User: What is the starting design, and how does it sit on its target?

Target, a minor tail protein or possibly one domain of it: MAATNADKIEIAEFIASRGDKITAHEGDPGTNGANQIGSSSGNTTWGAGVIVGNDAVVTGSPIPFSIPAGKTVSHFGVWNGATFRRGYALDASITVGSTGPAPVDITPKIKYTG

Starting minibinder: VTDAERALLNAAMSILENAGKGLSGGDVIEFSPEEQRIVLRAMREAREDPEMKAEWERLKREWRARPA

Backbone model:
């Protein structure tokens, strides 16, 4: 049974709705938010799901972070308050050079493929 | 809503909740074929039956709020 575009969007939007707190990570957050860079977070506002290729994509508003020198932001975490929901890989990792810290905006995206 | 209909909706909701658990930080969420079949059946039956739709929307609200 193949998912329609409407099915994919409903799934992605529901998963996004389960948390809006975003954290920056230098590795896979695992099951409990591992590899967080620092302790800062921001609350995103999730937009409506759209189809990109075979995926439904829900994009949140960008969240600013101050990332220390030499760190690579590879993932973001999604939380509901203190409860970890899931980690996601960024479309492209962001590396801060040796003269940081530097501002990095994370634009969280949740993608579901049917 | 019959017991069987409620069981279908609850199974689908459990699959959606588990999409947020314990997986590596991969780029894209994907279900197994069986998981997708269950979720899609629940969603499509809810679109066709107002009682199931009301229950589905109630479950979505409940699970959004649920702590881990």
């Amino acid at each position: 049974m193949a998912a329609t575009n409407a099915d994919k969007i409903e799934i992605a939007e529901f998963i996004a709705s389960r948390g809006d707190k975003i954290t920056a990570h230098e590795g896979d957050p695992g099951t409990n938010g591992a590899n967080q860079i620092g302790s800062s977070s921001g609350n995103t506002t999730w937009g409506a799901g759209v189809i990109v290729g075979n995926d439904a994509v829900v994009t949140g508003s960008p969240i600013p972070f101050s990332i220390p020198a030499g760190k690579t932001v590879s993932h973001f975490g999604v939380w509901n308050g203190a409860t970890f929901r899931r980690g996601y890989a960024l479309d492209a990792s962001i590396t801060v050079g040796s003269t940081g810290p530097a501002p990095v905006d994370i634009t969280p995206k949740i993608k579901y493929t049917g | 809503v019959t017991d069987a209909e409620r069981a279908l909706l609850n199974a689908a909701m459990s699959i959606l909740e588990n999409a947020g658990k314990g997986l590596s930080g991969g780029d894209v969420i994907e279900f197994s074929p069986e998981e997708q079949r269950i979720v899609l059946r629940a969603m499509r039956e809810a679109r066709e039956d107002p009682e199931m739709k009301a229950e589905w929307e109630r479950l979505k609200r409940e699970w959004r709020a649920r702590p881990a």

Model: The structures and binding changes here all come from a computational model, not from observation. The binder has three helices and a long loop after the first. In that loop, binder I29 pairs its backbone with target K111 and T113 and rests its side chain against I15, Y88 and Y112.

Binder M13, L16, V39 and M43 cover the target's helical I11 and F14, while binder R44, R47 and K60 form salt bridges with the acidic pair D7 and E10. This design is our first baseline.

User: Is V28G/I29Y predicted to strengthen or weaken binding?

Model: It is predicted to weaken it greatly, and the model finds no reliable pose. In the baseline, these loop residues lie along target K111, Y112 and T113. Glycine removes a side chain and frees the backbone, while tyrosine may be too large for isoleucine's niche. Either swap could be responsible.

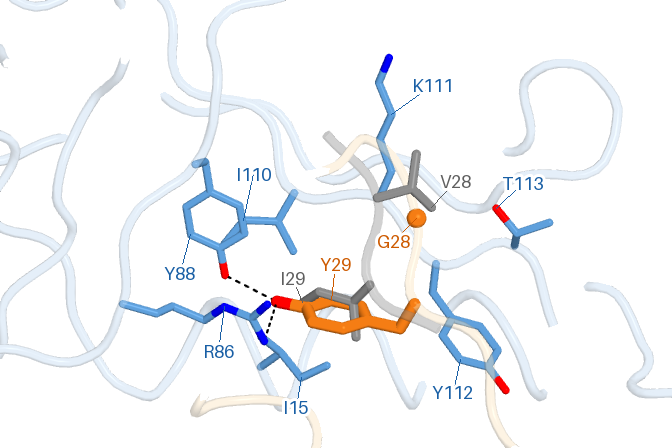
V28G/I29Y near target I15, Y88 and K111 to T113, with old side chains gray, new ones orange and target residues blue. The close-ups each come from a single predicted structure, whose polar contacts are dashed; the text goes by what most predictions agree on, which may be fewer bonds.

User: I'm deciding whether to order L16W. Does it bind better or worse than the baseline?

Model: Worse, by prediction. Tryptophan at this first-helix position meets target I11 and F14 just as leucine does, so the contacts don't explain the drop. The larger ring may simply fit less comfortably.

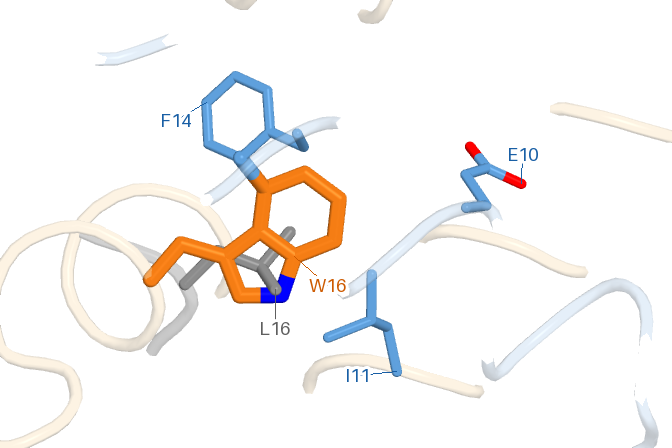
L16W beside target E10, I11 and F14.

User: How would G20N/L40F change the interaction?

Model: It would be expected to weaken it severely, leaving no dependable pose. Binder G20, in the first helix, only grazes target R85 and R86, whereas L40, in the second, lies against M1, A3 and D7. Both swaps add bulk, so crowding is plausible at either site.

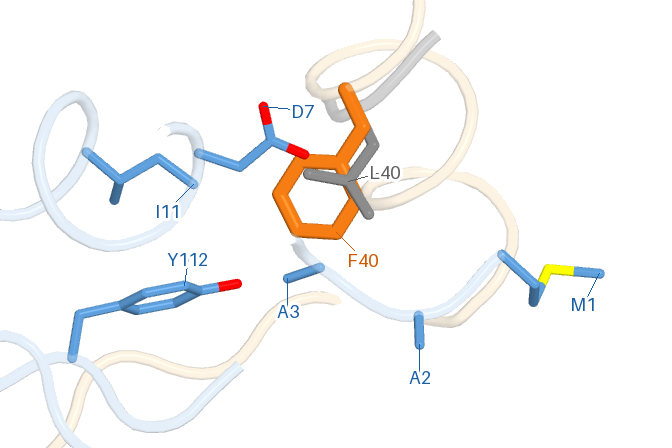
L40F among target M1, A3, D7 and I11.

User: Does L23P/G25D make this a weaker binder?

Model: No, a stronger one in the prediction, and it becomes the baseline. Binder L23 hardly reaches target R86, but P23 makes a backbone hydrogen bond to it, and neighbouring S24 settles against target G87. D25 gives up glycine's hydrogen bonds to target D28 and A89. Proline may steady the loop in a useful shape, though this design cannot separate the swaps.

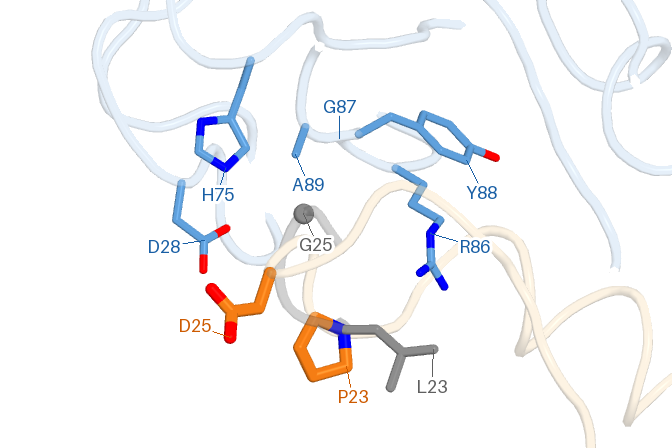
L23P/G25D near target D28, R86, G87 and A89.

User: How does F31L look for binding?

Model: Promising: predicted binding improves, so the swap joins the baseline. Phenylalanine at this loop position touches target I11 and Y112, and leucine keeps only Y112. Elsewhere, binder P23 gains target T31, while binder A19 and V28 lose contact with I15 and T113 respectively. Perhaps the smaller side chain lets the loop seat better.

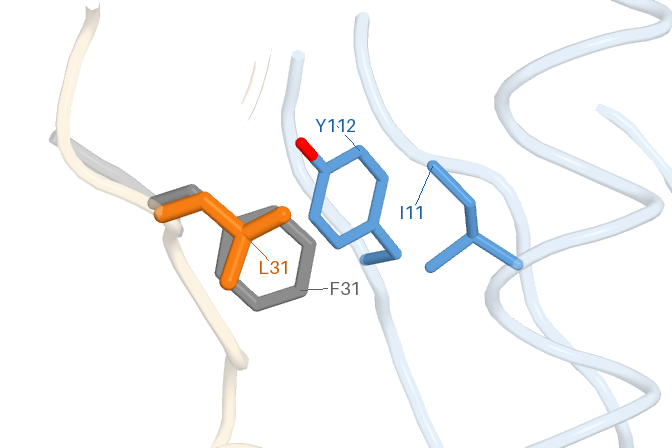
F31L beside target I11 and Y112.

User: Would L31F/Q36E tighten or loosen the grip?

Model: Loosen it, the model predicts. F31 regains target I11, but binder P23 loses T31. In the second helix, E36 keeps glutamine's hydrogen bond to target Y112 while losing G114 and the bond to the M1 backbone, possibly because glutamate has no side-chain donor. Since the design also undoes a favorable swap, the drop cannot be pinned on Q36E.

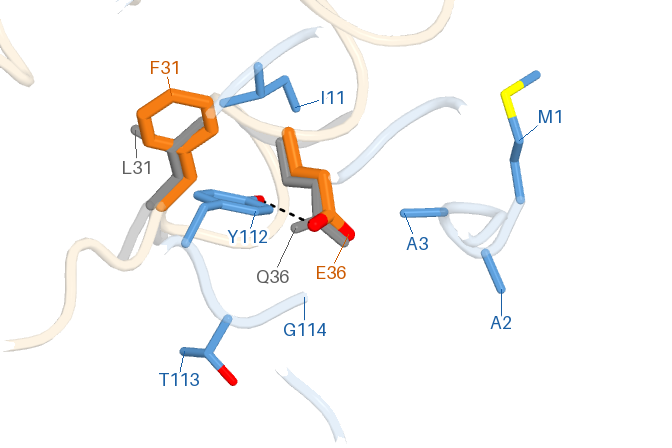
L31F/Q36E near target M1, I11, Y112 and G114.

User: Is K21P/S24D expected to strengthen or weaken binding?

Model: It is expected to weaken it. P21 removes a positive loop charge near target R85 and touches R86 and Y88, which sounds helpful. However, D24 loses serine's light contacts around target D28 and G87, and binder P23 leaves T31. A second proline could distort the loop, or the aspartate could be repelled by target D28.

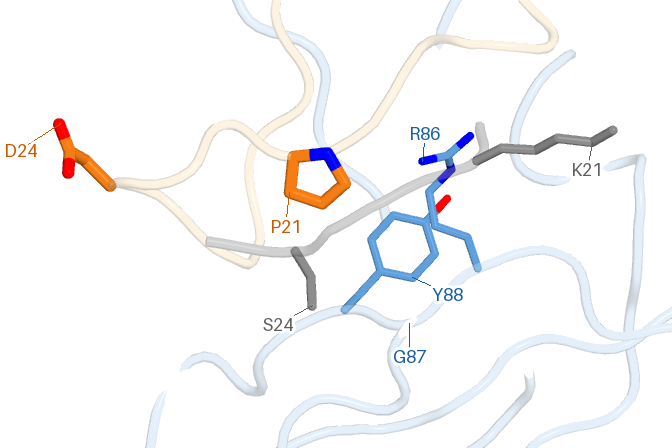
K21P/S24D near target R86, G87 and Y88, with the old binder laid onto the new pose.

User: If I ordered Q36T, would it bind better or worse than the baseline?

Model: Far worse, according to the prediction. Binder Q36 links the two ends of the target chain, hydrogen bonding to the M1 backbone and Y112 while touching G114. Threonine only brushes M1 and Y112. It is probably too short to span them, and its branched shape is less suited to a helix.

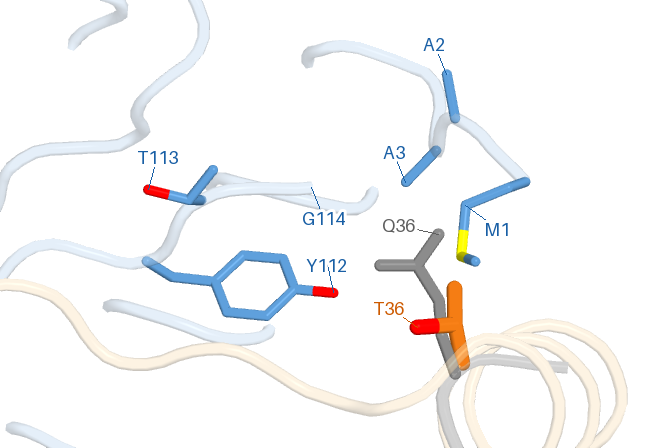
Q36T near target M1, Y112 and G114.

User: How would A19Q change the interaction?

Model: It would weaken it in the model. Glutamine at this first-helix position turns alanine's slight contacts into packing against target I15 and a backbone hydrogen bond to R86. But binder L16 loses target I11, P23 loses T31, and W56 loses its bond to E10. The longer side chain may make its local gain by displacing the rest of the binder.

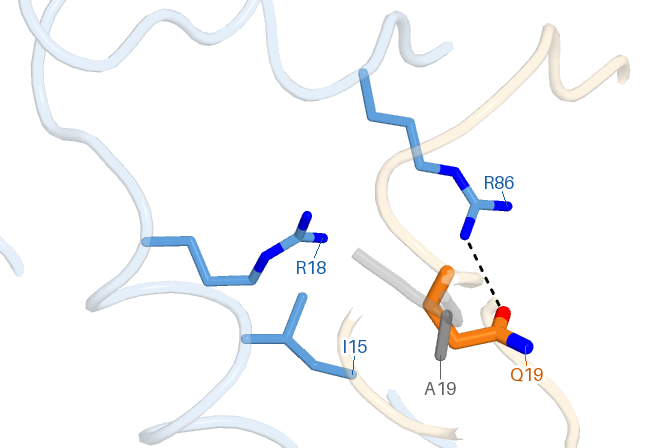
A19Q beside target I15, R18 and R86.

User: Does L40I make it a weaker binder?

Model: Yes, it is predicted to be weaker. Isoleucine touches the same target residues, M1, A3 and D7, but the third helix suffers. Binder W56 and K60 lose their hydrogen bond and salt bridge to target E10, and W63 loses its backbone bond to R18. Branching closer to the backbone may shift how the helices sit.

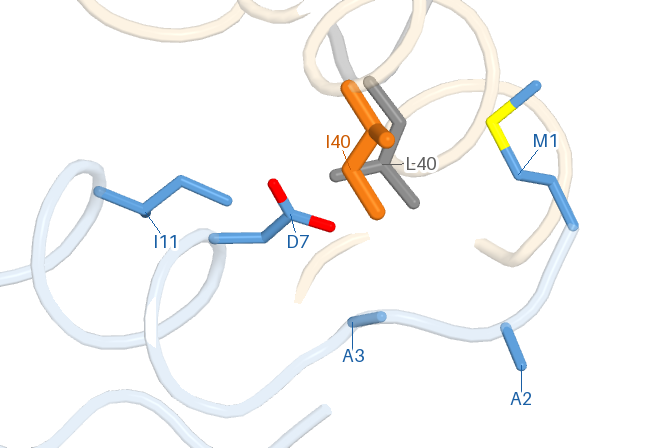
L40I among target M1, A3, D7 and I11.

User: How does P23A look for binding?

Model: Poor; predicted binding deteriorates. Alanine makes a backbone hydrogen bond to target R86 but loses proline's contact with T31. This single swap suggests that proline itself matters here, through that contact, its stiffening of the loop, or both.

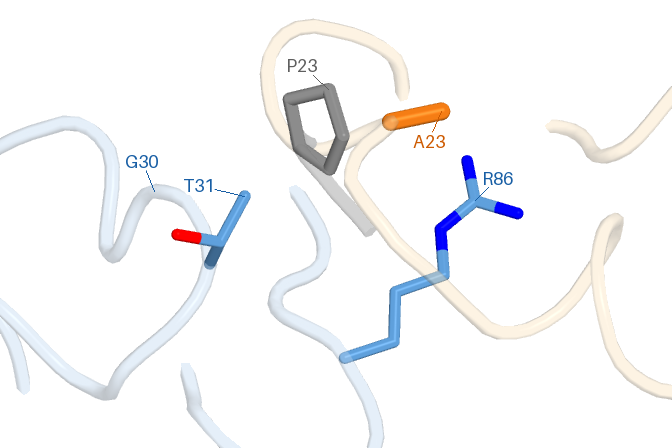
P23A near target G30, T31 and R86.

User: Would S24D/I29S tighten or loosen the grip?

Model: It is predicted to loosen it sharply, with no trustworthy pose remaining. Binder I29 normally nestles among target I15, R86, Y88 and Y112, a space that small, polar serine would fill poorly. That is a likely cause, but S24D also appears in an earlier weakened design and may contribute.

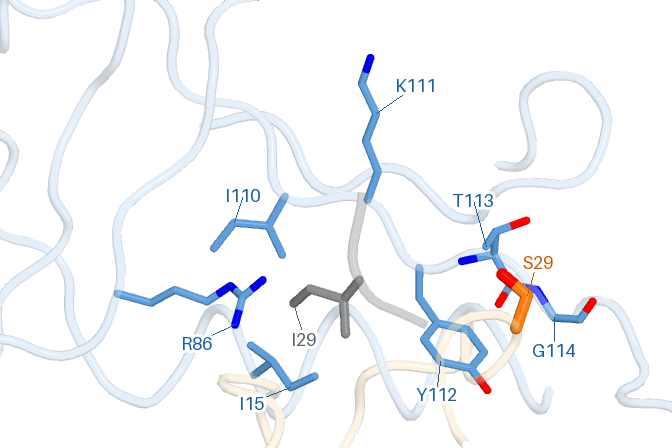
I29S near target I15, R86 and Y112, with the variant laid onto the earlier design's pose.

User: Is G22D/S24Q predicted to strengthen or weaken binding?

Model: To weaken it, in this prediction. Binder G22 skims target G30, T31 and R85 to G87, and S24 skims D28, P29, H75 and G87. Neither replacement holds a lasting contact, and binder G26 loses its backbone pairing with target A89. The larger side chains may lift the loop, though their separate effects are unknown.

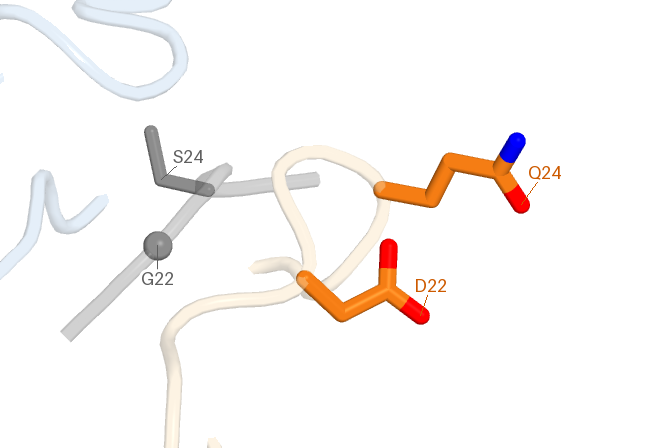
G22D/S24Q, with the old binder laid onto the new pose and no target residue close enough to draw.

User: I'm weighing an order for W63Y. Does it bind better or worse than the baseline?

Model: Better; predicted binding improves, and this becomes the baseline. Tyrosine in the third helix keeps tryptophan's backbone hydrogen bond to target R18 and adds contact with F14. Binder A65 also pairs its backbone with target S17 and leans against R18. The smaller ring seems to let this end of the binder settle closer.

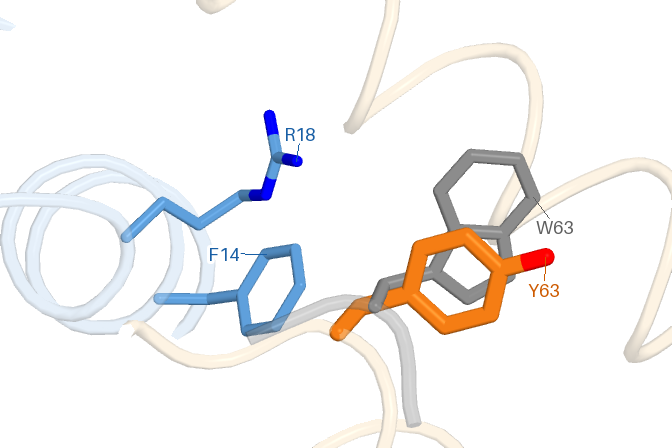
W63Y beside target F14 and R18.

User: How would L16K/E30A change the interaction?

Model: It would weaken it drastically by prediction, and the model cannot place the binder with confidence. L16K puts a charge against the target's hydrophobic I11 and F14, while E30A trims a loop side chain that rests on T113. Burying lysine looks the costlier change, but neither swap is tested alone.

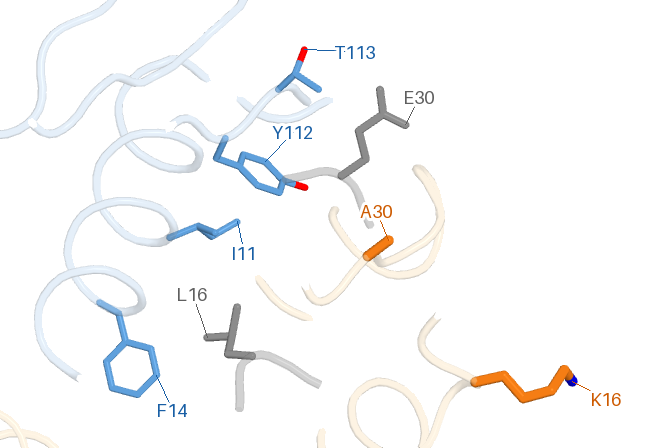
L16K/E30A near target I11, F14, Y112 and T113, with the variant laid onto the earlier design's pose.

User: Does K60F make it a weaker binder?

Model: Yes, much weaker in the model. Lysine in the third helix both touches target F14 and forms a salt bridge with E10. Phenylalanine keeps F14 and reaches S17 but cannot pair with the acid. Binder Y63 also loses F14, and A65 loses its backbone pairing with S17. A new salt bridge between binder E17 and target R85 apparently does not compensate.

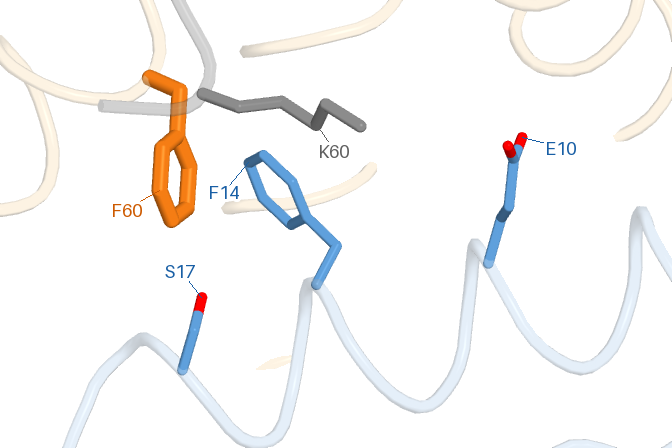
K60F beside target E10, F14 and S17.

User: How does G22N look for binding?

Model: Unremarkable, with predicted binding about the same, so the baseline stays. Asparagine gives up glycine's faint loop contacts, binder S24 loses target G87, and A65 loses S17 and R18. Meanwhile, binder E17 gains a backbone hydrogen bond with target R18, and R64 gains one with R85 plus contact with F14. These changes may roughly cancel.

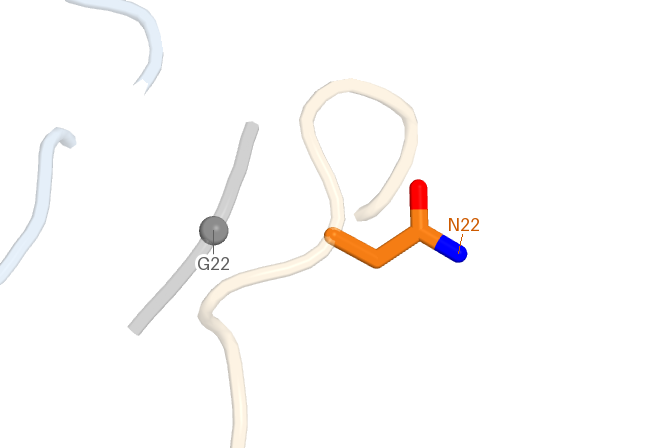
G22N, with the old binder laid onto the new pose and no target residue close enough to draw.

User: Which design comes out best overall?

Model: The one carrying L23P/G25D/F31L/W63Y. It is predicted to bind far better than the start, and its modelled interface is confident.

Its sequence is: VTDAERALLNAAMSILENAGKGPSDGDVIELSPEEQRIVLRAMREAREDPEMKAEWERLKREYRARPA

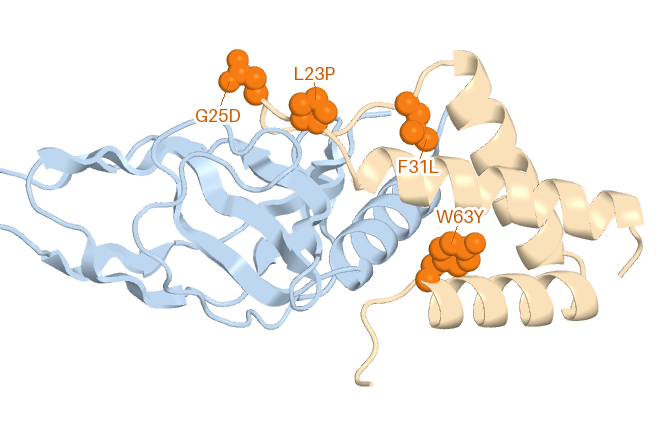
The whole final complex, with the target pale blue, the binder pale orange and side chains that differ from the start as orange spheres.

User: What does this target want from a binder?

Model: The predictions favor hydrophobic side chains of moderate size: binder L16 over target I11 and F14, L31 against Y112, and L40 against M1, A3 and D7. They also favor keeping I29 among target I15, Y88 and Y112, with its backbone paired to K111 and T113, though that position only changes alongside others.

On the polar side, they favor glutamine at binder position 36, long enough to link target M1 and Y112, and lysine at 60 facing E10. Binder R44 and R47 meet the same acidic patch but are untested. Proline suits position 23, a small side chain suits 19, and tyrosine suits 63 beside target F14 and R18. Position 22 tolerates asparagine, and D25 is carried along without evidence of its own benefit.

The predictions argue against extra bulk at binder positions 16, 19 and 31, isoleucine at 40, shortening Q36, and trading the charge of K60 for a ring. Replacing S24 or putting a charge at 16 also looks risky, although that evidence comes only from paired swaps.